# Side-chain edits in a minibinder against the TipAS antibiotic-recognition domain

The binder covered a mostly helical surface of the bacterial TipAS antibiotic-recognition domain-containing protein, where aromatic and methionine side chains lay among polar and charged ones. All structures and outcomes described here came from computational predictions of the interface, and none was measured.

Target sequence: MHKLSKEYLAECVQALDIEQTDSLSSTDNWAHVNKTLVHQDWDILYKKLAEYVDETAVNNESVQALMKEHFEIACRFYIPSKKAYIGMAIFYNQNEDMKKFHNSYHPAMVEYLGDAIVYYADNNL

Starting binder, 64 residues: MLTEKERKRLEERLYALVRFIFFLIAGGAIVYYGANSPEGEKKSDKALEEAIAEAEEVRALLKQ

Binder helix 1 ran from target D17, Q20 and T21 towards target W30, W42 and F77. Past a short loop, helix 2 met target H39, D97 and F101, while helix 3 reached target S25, N29 and K35. Each trial was made on the best design so far, the incumbent, and compared with it.

## Trial 1: Y15N+G27V

Y15N+G27V loosened the predicted hold on the target, so the starting design stayed. In helix 1, binder Y15 had lain against target D17 and T21, whereas the shorter asparagine reached only D17. In the loop, valine added packing on target W42 and F101, but binder Y32 lost its hydrogen bond to target D97. Either edit could have been responsible.

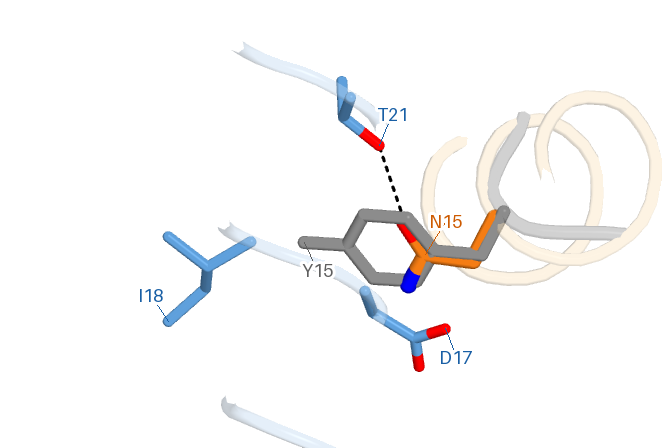
Binder edit Y15N beside target D17, I18 and T21, with the old side chain gray, the new one orange and target residues blue. Each close-up shows one of several predicted models, with close polar atoms joined by dashes; some don't hold up in repeat predictions, and the text doesn't count them.

## Trial 2: A26S+G28A

The A26S+G28A variant brought neither gain nor loss in predicted binding and was set aside. Serine at the end of helix 1 rested on target W42, as alanine had. At the start of helix 2, the new methyl group met target M98 and F101, while binder F23 shifted from target F101 to D97. The changes may simply have balanced.

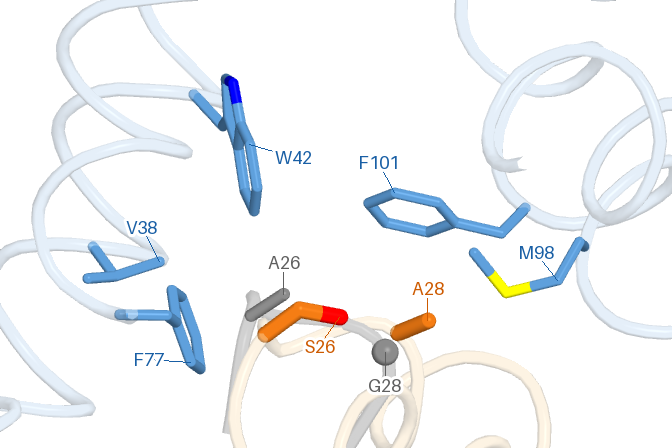
Binder edits A26S+G28A among target V38, W42, F77, M98 and F101.

## Trial 3: A26S+Y32E

When A26S+Y32E was tried, modelled binding held steady, and the incumbent stayed. Serine again preserved the contact with target W42. In helix 2, glutamate gave up the tyrosine's hydrogen bond to target D97 and put a negative charge near that carboxylate. This looked unfavorable, and the contacts did not clearly explain why it was tolerated.

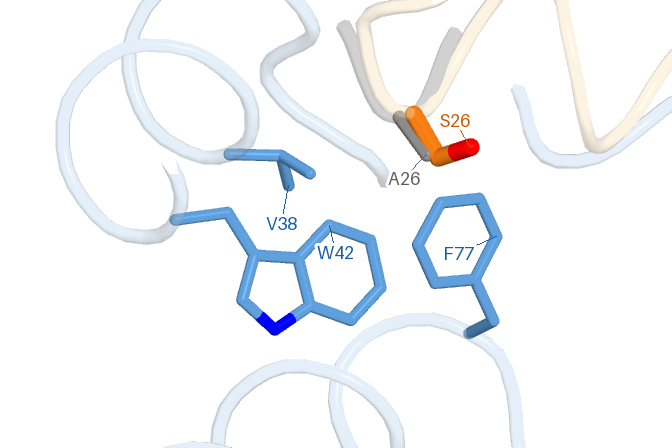
Binder edit A26S beside target V38, W42 and F77.

## Trial 4: Y32K

Under Y32K, predicted affinity moved upward, and the variant became the incumbent. Lysine still lay against target D97 but replaced the tyrosine's hydrogen bond with a salt bridge. Charge complementarity was the likely benefit, although the tolerance of glutamate in trial 3 suggested that a positive charge was optional here.

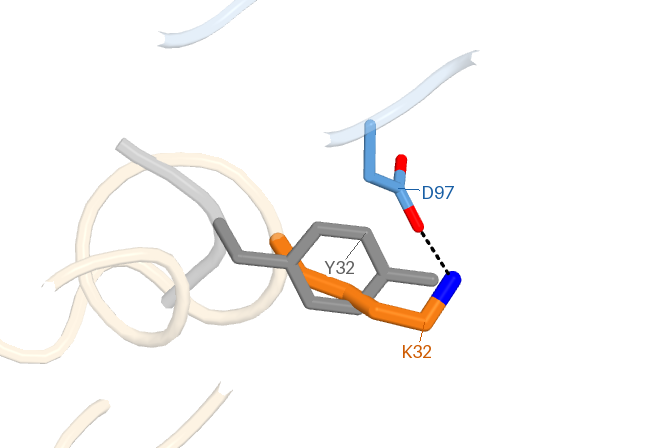
Binder edit Y32K next to target D97.

## Trial 5: R19K+F22I

R19K+F22I was predicted to be a far worse binder than the incumbent and was discarded. In helix 1, binder R19 had formed a salt bridge with target D17 and leaned on F91, while binder F22 had sat among target Q20, W30, W42, F77 and M98. The variant could not be placed reliably on the target, leaving its contacts unknown and the two edits inseparable.

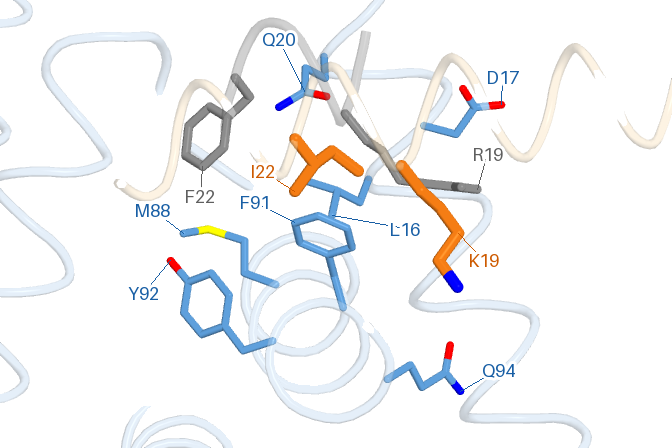
Binder edits R19K+F22I near target D17, Q20, M88, F91 and Y92.

## Trial 6: F22Q

F22Q left the computed hold looser than the incumbent's and was not kept. Glutamine made a hydrogen bond to target Q20 and still touched W30 and F77, but no longer reached target W42 or M98. A flexible amide apparently could not replace a broad, nonpolar ring in this aromatic pocket.

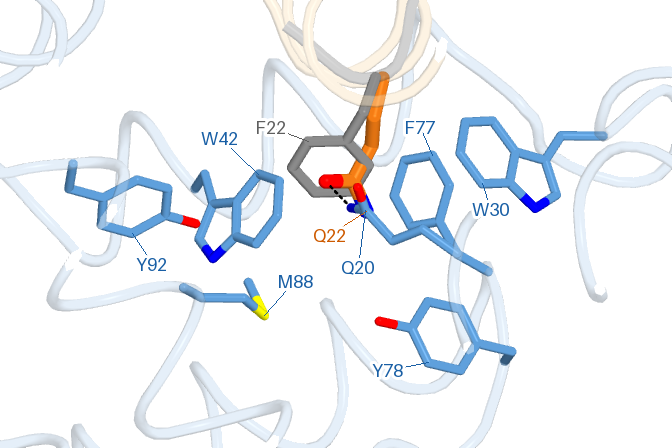
Binder edit F22Q among target Q20, W30, W42 and F77.

## Trial 7: F23N+I30N

The F23N+I30N variant was a keeper, predicted to bind better, and became the incumbent. In helix 1, binder N23 retained target M98 but released D97. In helix 2, binder N30 only grazed target H39, on which isoleucine had rested. Meanwhile, the backbone at binder I25 and G27 gained hydrogen bonds to that histidine. Shedding bulk may have let the turn settle against the target, though neither edit could be credited alone.

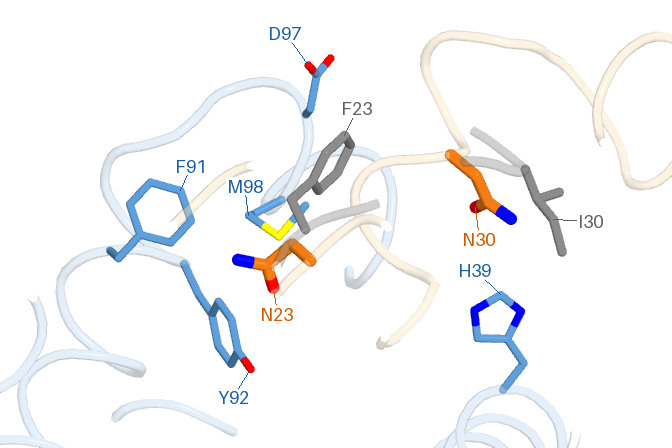
Binder edits F23N+I30N with target H39, F91, Y92, D97 and M98.

## Trial 8: V18H

With V18H, modelled binding dropped, and valine was retained. This helix 1 valine had fitted against target Q20, T21 and L24. Histidine gained a hydrogen bond to target T21 but lost Q20. Binder L14 and Y15 also came off target T21, and binder I21 off target L24, suggesting that the larger ring disturbed its neighbors' packing.

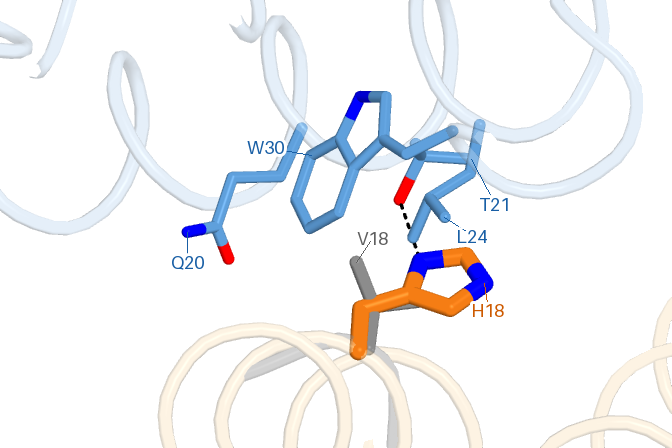
Binder edit V18H beside target Q20, T21, L24 and W30.

## Trial 9: E11Q+N23M

Under E11Q+N23M, computed affinity hardly moved, and the incumbent stood. Binder position 11, in helix 1, made no lasting contact in either form. Methionine reached target F91 and D97 as well as M98. Perhaps offsetting this, binder G27 lost its hydrogen bond to target H39, and binder D45 its salt bridge to target K35.

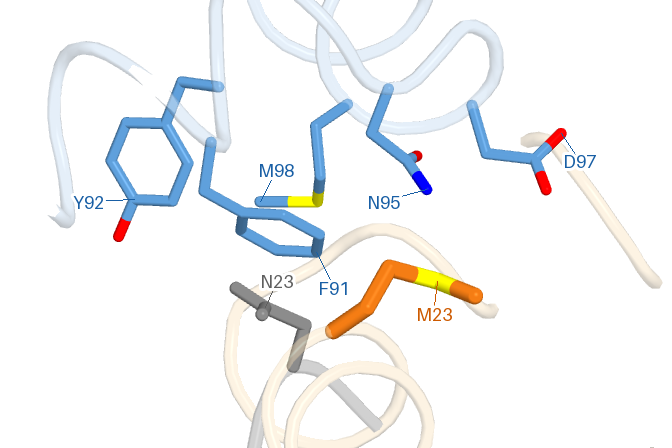
Binder edit N23M near target F91, Y92, D97 and M98.

## Trial 10: E11Q

E11Q alone was predicted to be about as good a binder as the incumbent and was not adopted. Neither glutamate nor glutamine engaged the target consistently, so removing the charge presumably had little to act on.

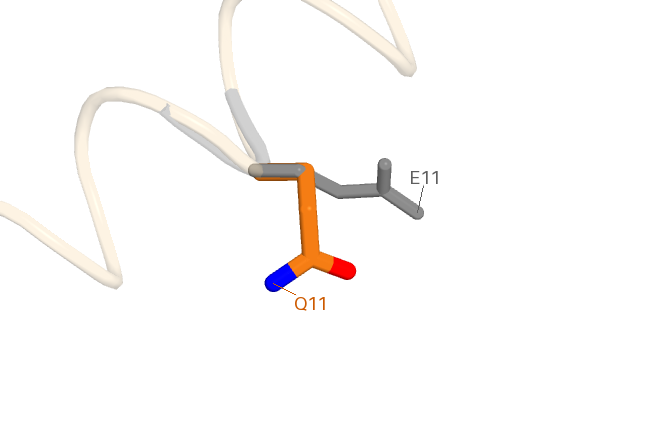
Binder edit E11Q, with no target residue near enough to be drawn.

## Trial 11: F22Y+I25S

F22Y+I25S left the predicted hold much as it was, and the incumbent remained. Tyrosine kept a ring against target Q20, W30 and F77, though it lost M88. Serine, near the end of helix 1, gave up target W30 and V33 but retained K35, F77 and the backbone hydrogen bond to target H39. Preserving the ring and that bond may have been enough.

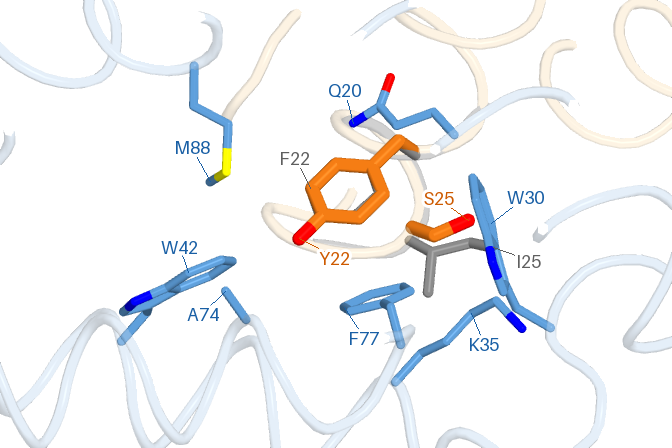
Binder edits F22Y+I25S among target Q20, W30, K35, F77 and M88.

## Trial 12: E11Q+G28I

The E11Q+G28I variant bound better in the prediction and was kept as the incumbent. Binder G28 had only brushed target D97, M98 and F101, whereas isoleucine nestled against target W42, M98, F101 and H102. Since E11Q alone had been neutral on the same background, the gain most likely came from G28I filling a largely hydrophobic space that glycine left empty.

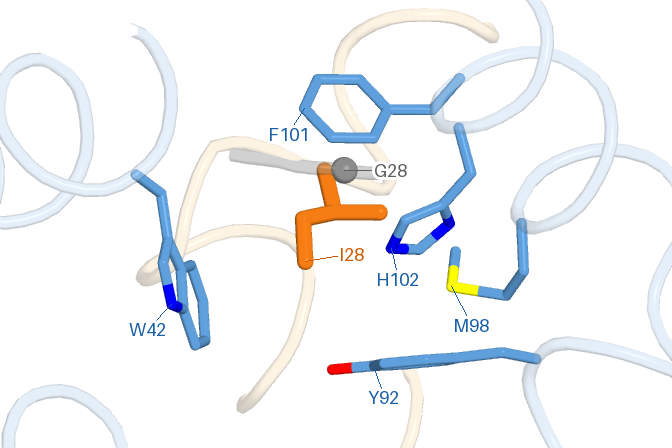
Binder edit G28I among target W42, Y92, M98, F101 and H102.

## Trial 13: V18S+F22K

When V18S+F22K was tried, modelled binding fell sharply, and the pair was rejected. No dependable bound arrangement emerged, so there were no new contacts to read. Serine plausibly removed the valine's nonpolar fit against target T21 and L24, while lysine brought a charge to where the phenyl ring had met target W30, F77 and M88.

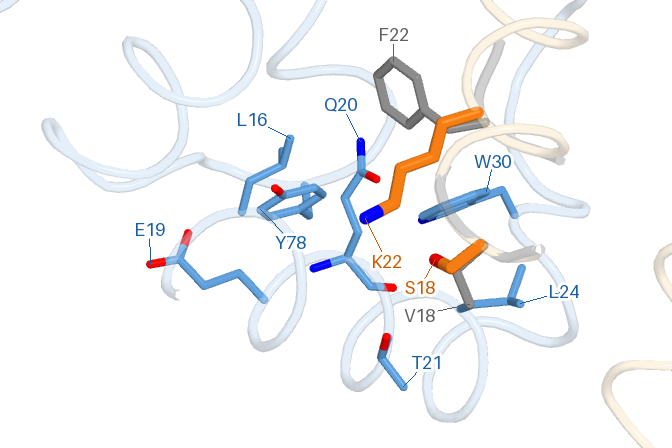
Binder edits V18S+F22K laid onto the incumbent's pose, near target Q20, T21, L24 and W30.

## Trial 14: I25L+I28F

Under I25L+I28F, expected affinity stayed about level, and neither edit was carried forward. Leucine lost target V33 but otherwise behaved like binder I25. Phenylalanine kept the partners of binder I28 and added target Y46 and Y92. The pocket seemed to have room for a ring, although the wider contact brought no net benefit in this pairing.

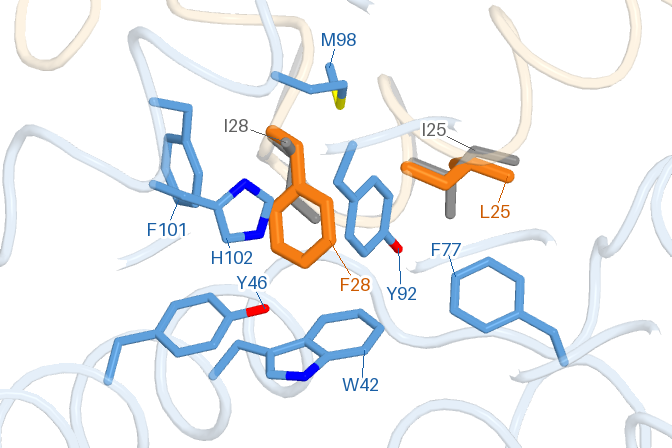
Binder edits I25L+I28F with target W42, Y46, F77, Y92 and F101.

## Trial 15: A26M+E56D

A26M+E56D made a worse predicted binder than the incumbent and was dropped. Where alanine had touched target W42, methionine also reached V38, I73 and F77, but binder V31 came away from target D97 and K100. In helix 3, aspartate lost the glutamate's glancing contact with target N29. Methionine may have pushed helix 2 aside, though its effect was not isolated.

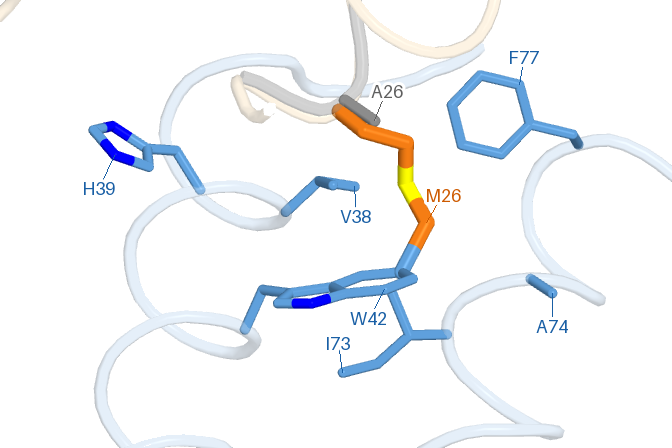
Binder edit A26M among target V38, W42, I73 and F77.

## Trial 16: N23Y+V31D

N23Y+V31D weakened the modelled hold, so the incumbent stayed. Tyrosine, like asparagine, touched target M98. In helix 2, aspartate formed a salt bridge with target K100 but surrendered the valine's packing on target D97, K100 and F101. Binder F22 also lost target M88, and binder I28 lost target H102. The lost packing probably outweighed the new charge pair, and either edit could have contributed.

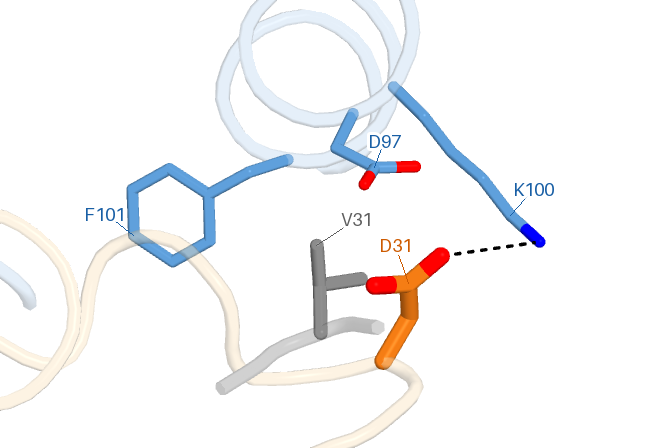
Binder edit V31D beside target D97, K100 and F101.

## Trial 17: F22N+I52V

The F22N+I52V variant was one to drop, with far worse predicted binding. Asparagine stayed against target Q20, W30 and F77 but lost M88. Binder A26, I28 and V31 parted from target W42, H102 and D97, respectively. In helix 3, valine preserved the isoleucine's contact with target N29. Given the F22Q result, removal of the ring was the likelier cause, although I52V was never tested alone.

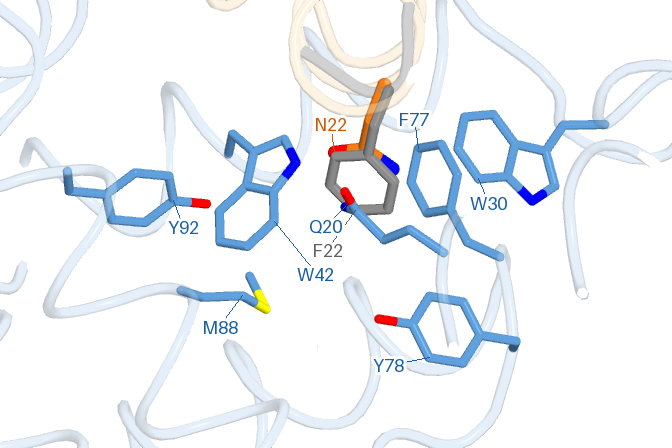
Binder edit F22N among target Q20, W30, W42, F77 and M88.

## The resulting design: E11Q+F23N+G28I+I30N+Y32K

The best design was the incumbent from trial 12, which also carried the edits of trials 4 and 7. It ranked far above the start, and its interface was predicted with confidence.

Final binder: MLTEKERKRLQERLYALVRFIFNLIAGIANVKYGANSPEGEKKSDKALEEAIAEAEEVRALLKQ

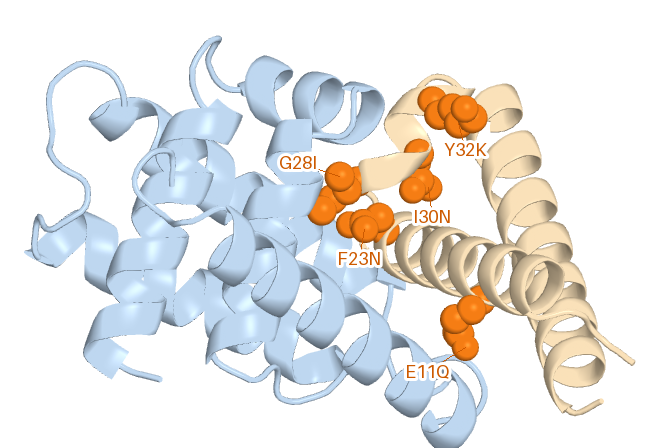
The whole final complex, with the target pale blue, the binder pale orange and side chains that differ from the start as orange spheres.

## What this target wants from a binder

In helix 1, the predictions favored a compact nonpolar residue at binder position 18, against target T21 and L24, and an aromatic ring at position 22, against target W30 and F77. Tyrosine was tolerated at 22 alongside I25S, but every variant without a ring there fared worse. Binder R19, paired with target D17, seemed prudent to keep, though it was never changed alone.

Around the turn, the favored arrangement had a small residue at binder position 26 and asparagines together at 23 and 30, with the backbone hydrogen-bonded to target H39. Helix 2 did best with a substantial hydrophobic side chain at 28 facing target W42, M98 and F101, valine at 31 against target F101, and lysine at 32 beside target D97.

The predictions argued against trading nonpolar packing for an isolated polar bond, as at binder positions 18 and 22 and possibly 31. More tentatively, they disfavored extra bulk at binder position 26.